# Design review: a two-helix minibinder for a Methanosphaerula palustris ATPase domain

Target, from an ATP-binding region ATPase domain protein: MIIRDISECRNQEMGQQPPRWQRIRDLLDTIHMTGVAGSLHITNETENMEIYAYPVIEKVFWHMVDNSVKHGKKVTEIRITAHESAFGCTRIYQDNGVGIPVDMRKDHFTKSFGKETGYSLFFVHDLLEISGMTTAETGEPGNGVRFEIGVPRGLYRFVSC

Starting binder: NQDDLLELLLELMDIMQDLMDRIERGDEEAEEEFRDKRREFKRLLRRFQRRRRRERRRRRRRQ

Co-folded model of the target and the binder:
Amino acid sequence: MIIRDISECRNQEMGQQPPRWQRIRDLLDTIHMTGVAGSLHITNETENMEIYAYPVIEKVFWHMVDNSVKHGKKVTEIRITAHESAFGCTRIYQDNGVGIPVDMRKDHFTKSFGKETGYSLFFVHDLLEISGMTTAETGEPGNGVRFEIGVPRGLYRFVSC
Amino acid sequence: NQDDLLELLLELMDIMQDLMDRIERGDEEAEEEFRDKRREFKRLLRRFQRRRRRERRRRRRRQ
């Protein structure tokens, strides 16, 4: 049980604060407190990573987990990783559910995943873009969803402690 | 004004979130409203992101 429901918190109230450095570990702890993950196991391999984002970024993590729970079918595990390149960092969100059909396009999400899942994914994409981050779904059907979240240089860092 | 633009973006996100709740309940009219609001959101977002990139460049030059 959570002290507050992130999914019902108004974006205007959250966005009144400027962008700030947010530890991925802390964001995931907040998501755990909401109970949205249920019995899913979340493996976080980005414990030392921080992102520079508007506070509304918390809703991204909430909605991604909620989608895995509600619409992934047979999802038992979520894995969060990241890797750097010359142009930035790619954060990877991977579940072990049914995934998205090969013939999926953004404007056709609702046909393939059902209406609720498709619109929630658009919402996640749009929230990330407020903070300058991008998304692409790169999973194979039957092998879960795999979201690559692009974080530009200057908007992420790795901290020692 | 950058603050005004951000407030408009977040207001649109609140509207879209409310529309998602209606879609979950089977409200067919909410689907088209969501798409309309998302189109408006994307137009405003492009302006917002350009301003943020310019601001980051200016700060780095001053330091």

The site is largely helical. The binder's first helix runs past target R10, N11 and Q12 and across F123, while its second follows target Y119, F122, D126, E129 and I130 toward Y54 in a loop. All structures and all effects of sequence changes described here are computed, not measured.

## 1. F34H and R52M

F34H with R52M appears to impair predicted binding severely. In the starting design, binder F34 rests against target Y119 and F122, and binder R52 hydrogen-bonds to target Y54. Histidine offers a smaller, more polar ring, and methionine cannot donate that bond. The candidate has no reliable placement on the target, so the new contacts are unknown and the starting design stays.

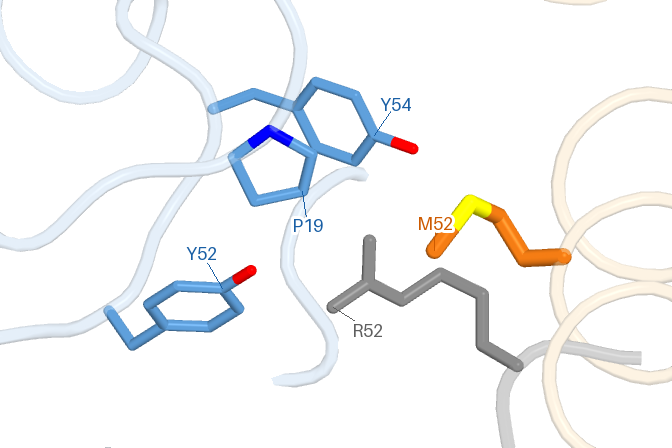
R52M near target P19, Y52 and Y54, with the old side chain gray, the new one orange and target residues blue. Only one of the repeated predictions is pictured each time, with dashes for its possible hydrogen bonds; the discussion ignores those that don't recur across predictions.

## 2. M16D and L45F

With M16D and L45F, predicted binding weakens sharply. Binder M16 lies against target F123, and binder L45 against target E129 and I130. Aspartate would bring a charge to an aromatic surface, and phenylalanine may be too bulky for leucine's place. With no trustworthy complex to inspect, either could be responsible, and neither is kept.

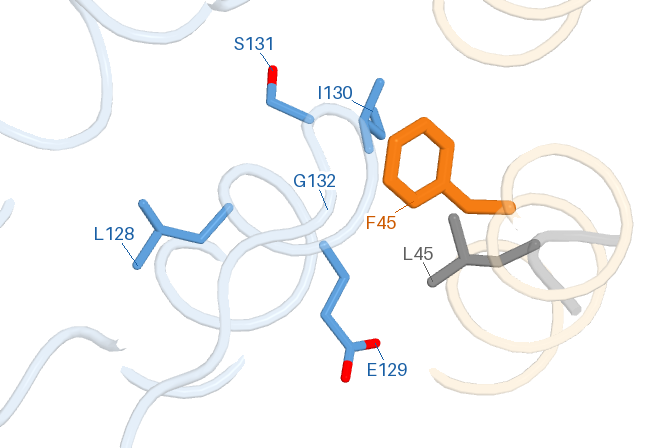
L45F laid onto the earlier design's pose, near target E129 and I130.

## 3. R38L and F48V

Binding under R38L and F48V is predicted to be greatly impaired. Binder R38 lies along target F122 and forms a salt bridge with D126, while binder F48 covers target Y54 and I130. Leucine cannot pair with the acid, and valine offers much less surface than a ring. The candidate finds no convincing position and is dropped.

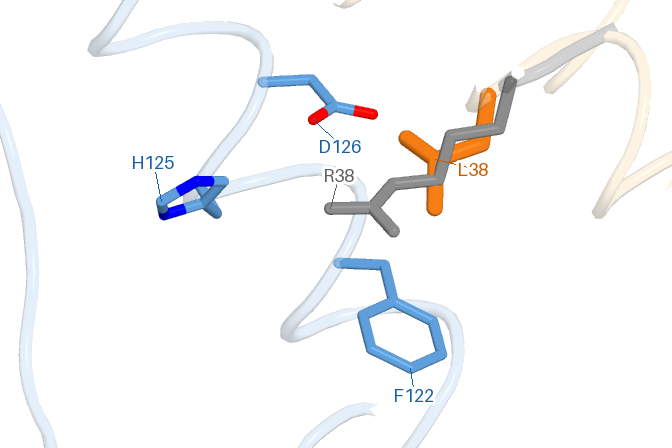
R38L laid onto the earlier design's pose, near target F122, H125 and D126.

## 4. M13G and K42R

M13G with K42R is likely an improvement in predicted binding. Binder M13 touches target N11, F123, D126 and L127; glycine gives up that packing and makes a backbone hydrogen bond to N11. Binder K42 pairs with target E129, whereas arginine's broader charged group bridges both D126 and E129. Binder E31 also gains a hydrogen bond to target Y119.

Glycine usually destabilizes a helix, but removing the side chain may let this one settle closer. The gain cannot be assigned to either substitution alone. Both carry forward in the best design so far.

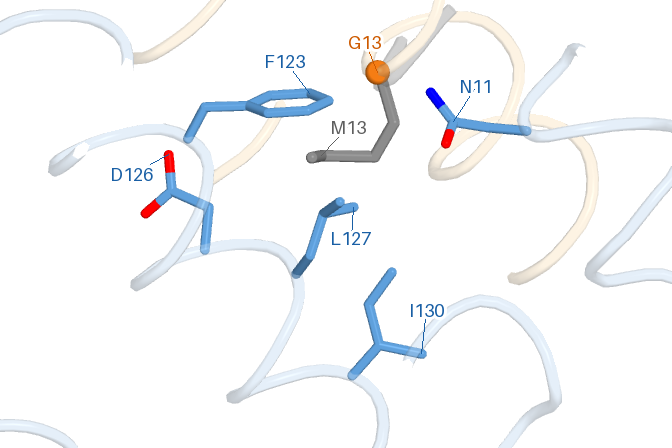
M13G near target N11, F123, D126 and L127.

## 5. E24A and F34Y

E24A and F34Y together make the binder bind no differently, as far as the prediction can tell. Alanine keeps binder E24's contact with target E116 while removing a clash of like charges. Tyrosine at 34 stays against target Y119 and hydrogen-bonds to its backbone, but leaves F122. Binder G13 also loses its bond to target N11. Gains and losses may cancel, and the pair is not adopted.

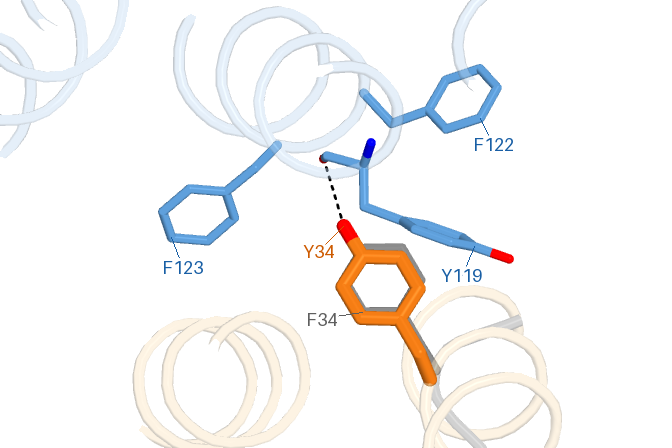
F34Y near target Y119, F122 and F123.

## 6. L6R and F34V

L6R with F34V appears to do major harm to predicted binding, and no dependable complex emerges. Arginine puts a charge where binder L6 meets the ring of target Y54. Valine removes the ring that binder F34 sets against target Y119 and F122. Considered alongside histidine and tyrosine, this suggests that position 34 needs a large aromatic, though each was tested with another change. Candidate 4 remains the best design so far.

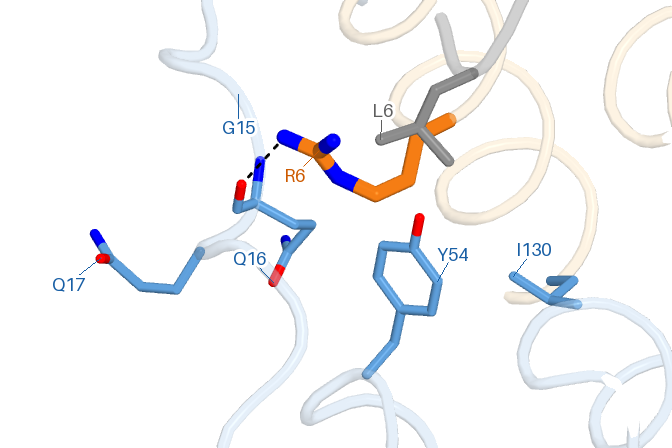
L6R near target G15, Q16, Y54 and I130.

## 7. D4E and R38Y

With D4E and R38Y, modelled binding weakens greatly. Binder position 4 makes no lasting contact with either acid. Tyrosine at 38 still meets target F122, but replaces the salt bridge to D126 with a hydrogen bond. The binder shifts, and its L10 leaves target N11, Q12 and G15 for M14. The lost charge pair is the likelier cause, and the candidate is set aside.

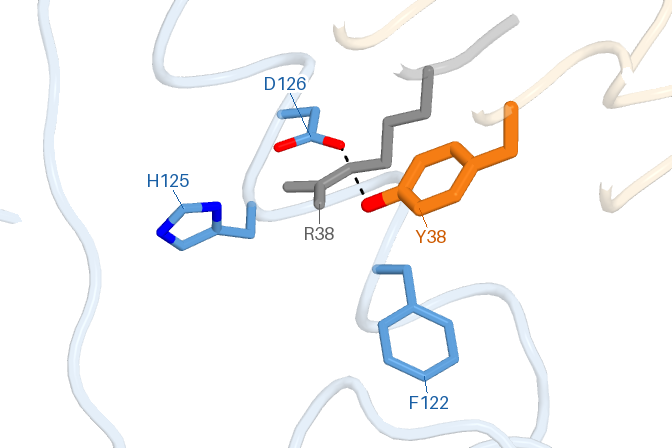
R38Y near target F122, H125 and D126.

## 8. Q17W and L45I

Binding under Q17W and L45I is predicted to be heavily impaired. Binder Q17 hydrogen-bonds to target K59 and the backbone of S7; tryptophan loses those bonds and lies against H63 and F123. Isoleucine at 45 touches target D126 and E129 but loses I130, leucine's nonpolar partner. Binder E24 and E31 also stop touching target E116 and K115, respectively. The rigid indole or the branched isoleucine may fit poorly, and neither is retained.

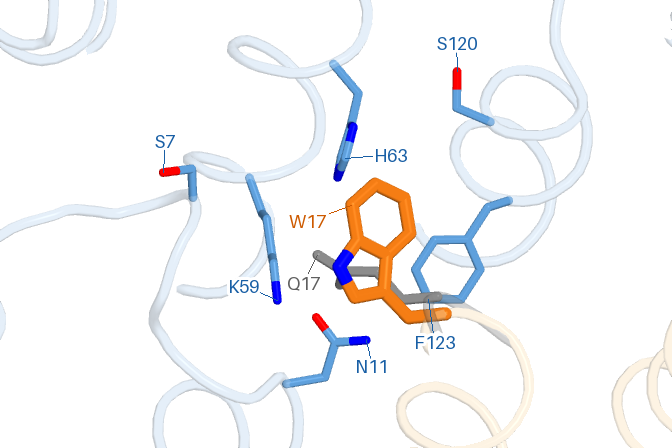
Q17W near target S7, K59, H63 and F123.

## 9. E31V and L45Y

E31V with L45Y is likely a major setback for predicted binding. Valine can supply neither binder E31's salt bridge to target K115 nor its hydrogen bond to Y119. Tyrosine at 45, like phenylalanine earlier, may crowd target E129 and I130. The binder's position becomes too uncertain to check either idea, and the best design so far stands.

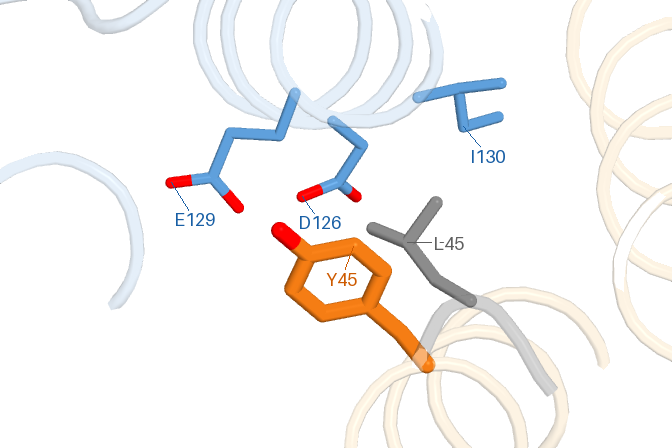
L45Y near target D126, E129 and I130.

## 10. L10M and R38Y

L10M and R38Y make the binder bind far worse in the prediction. Methionine at 10 keeps target G15 but exchanges N11 and Q12 for V56, and binder D14 loses its salt bridge to target R10. Tyrosine at 38 touches target F109, F122 and D126, again with only a hydrogen bond to the acid. A second large drop with R38Y suggests that extra packing does not replace arginine's charge. The pair is discarded.

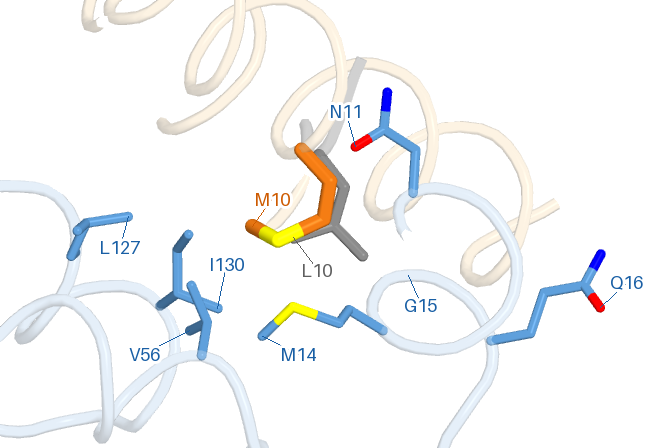
L10M near target N11, G15 and V56.

## 11. L9F and R38Q

L9F with R38Q appears to impair predicted binding drastically, leaving no credible arrangement of the two chains. Binder L9 only grazes target I130, so its contacts say little about the effect of a ring there. Glutamine at 38 is polar but neutral and, like leucine and tyrosine, cannot form a salt bridge with target D126. Neither substitution carries forward.

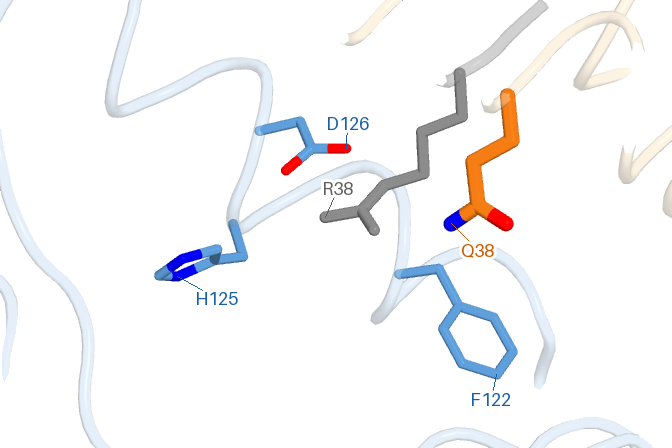
R38Q near target F122, H125 and D126.

## 12. Q17N and L45R

With Q17N and L45R, expected binding weakens markedly. Asparagine keeps binder Q17's amide but may be too short to reach target K59 and F123. Arginine at 45 could in principle pair with target E129, but it replaces the leucine that covers I130. No reliable complex is available to separate these effects, and the best design so far is unchanged.

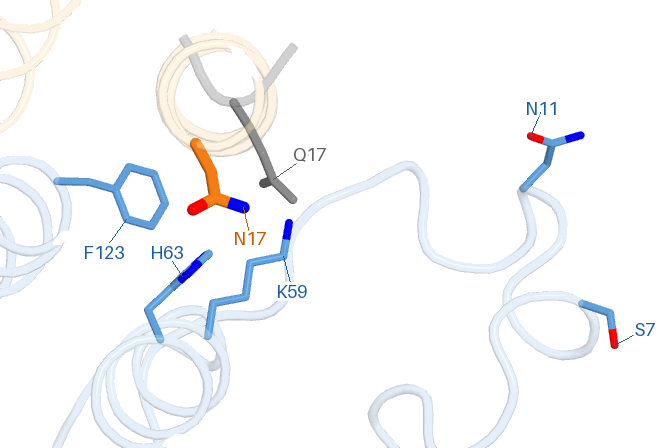
Q17N near target S7, K59 and F123.

## 13. D3V and E11Q

Binding under D3V and E11Q is predicted to be preserved. Binder position 3 has no persistent target contact before or after, and glutamine at 11 touches target Q12 just as glutamate does. Neither negative charge seems important to the interface. With no clear gain, the pair is left out.

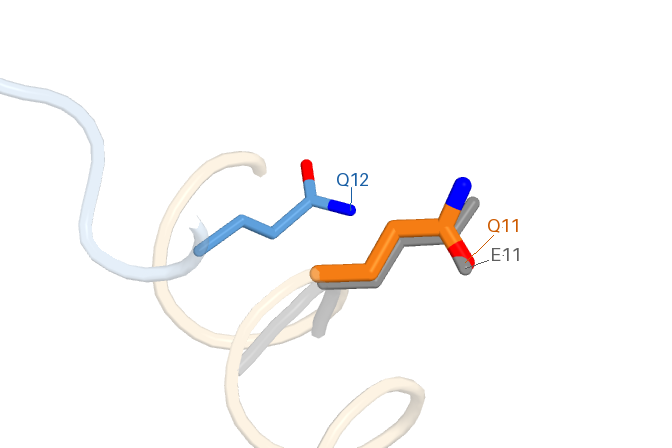
E11Q near target Q12.

## 14. M20Y and Q49Y

M20Y with Q49Y is likely a serious setback for modelled binding. Binder M20 fits among target Y119, S120 and F123, whereas tyrosine meets Y119 and F122. Binder Q49 just brushes target E129, while its replacement lies against Y54 and I130. These contacts belong to a different binding arrangement, perhaps because the original one cannot accommodate the added bulk. The candidate is not taken up.

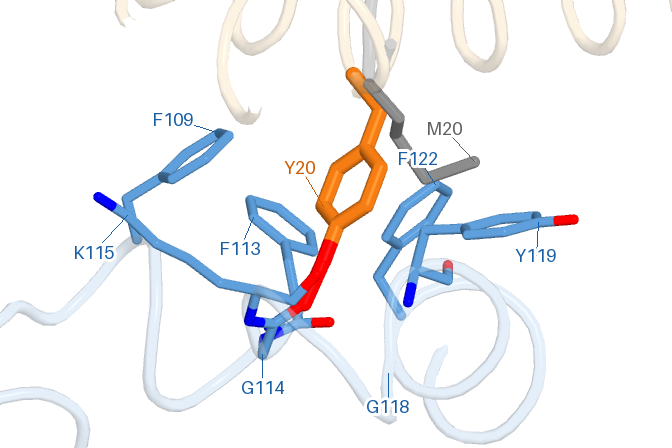
M20Y with the old binder laid onto the new pose, near target F109, Y119 and F122.

## 15. E31R and R38L

E31R and R38L make the binder bind worse in the prediction. Arginine at 31 loses the salt bridge to target K115, which now carries the same charge, and hardly reaches Y119. Leucine at 38 keeps target F122 but loses D126. The binder shifts, with its D14 pairing with target K59 and its Q17 hydrogen-bonding to H63. These new bonds may explain why the drop is milder than in other candidates lacking R38. Candidate 4 is still the best design so far.

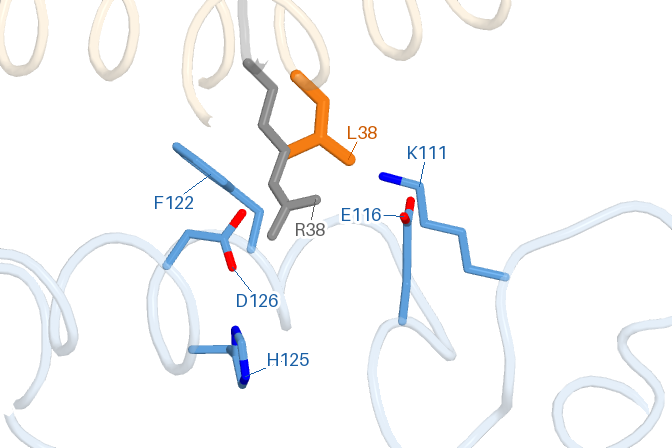
R38L near target F122, H125 and D126.

## 16. Q17M and D18E

Q17M with D18E appears to improve predicted binding. Methionine gives up binder Q17's hydrogen bonds, keeps target K59 and F123, and adds W62 and H63. A long, flexible, nonpolar chain may suit this aromatic patch better than rigid tryptophan or short asparagine. Glutamate at 18 loses the salt bridge to target R10 and finds no steady partner.

Binder D14 now pairs with target K59, M20 reaches H63, and F41 reaches L127, while L10 and G13 let go of target N11. Methionine is the more obvious source of the gain, but it is not tested alone. Both substitutions are kept.

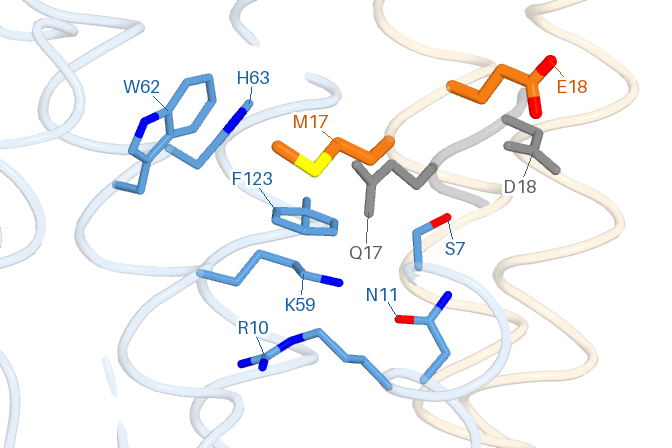
Q17M and D18E near target R10, K59, W62, H63 and F123.

## The resulting design

Candidate 16 is the best overall, carrying M13G, Q17M, D18E and K42R. Its interface is modelled with confidence, and it is predicted to bind far better than the starting design.

Final binder: NQDDLLELLLELGDIMMELMDRIERGDEEAEEEFRDKRREFRRLLRRFQRRRRRERRRRRRRQ

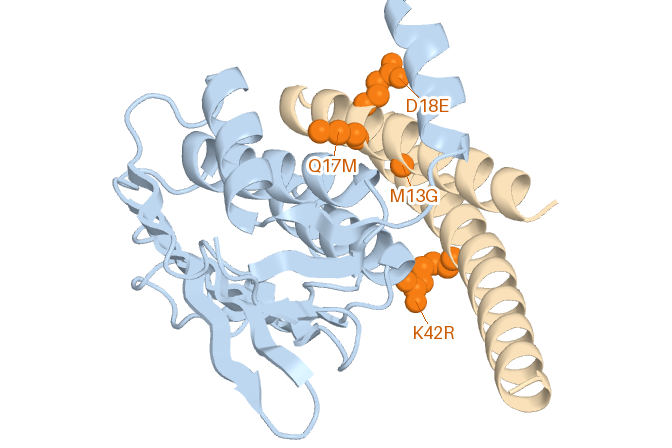
The whole final complex, with the target pale blue, the binder pale orange and side chains that differ from the start as orange spheres.

## What this target wants

The predictions favor flexible nonpolar side chains on the first helix, with binder M16, M17 and M20 gathered around target F123, and M17 extending to W62 and H63. Binder position 13 needs no side chain, at least alongside R42. On the second helix, they favor a large aromatic at 34 against target Y119, and F41, L45 and F48 around target I130.

Among polar contacts, they favor binder R38 and R42 facing target D126 and E129, with E31 bonded to Y119, R52 to Y54 and D14 paired with K59. Binder positions 3, 11 and 24 appear tolerant.

The clearest things to avoid are removing the positive charge at binder position 38 and replacing L45, since every candidate doing either is predicted to bind worse. Smaller residues at 34 or 48, charges at 6 or 16, tyrosine at 20 and loss of the acid at 31 also accompany predicted losses. All substitutions are tested in pairs, so a pattern that recurs deserves more weight than any single result.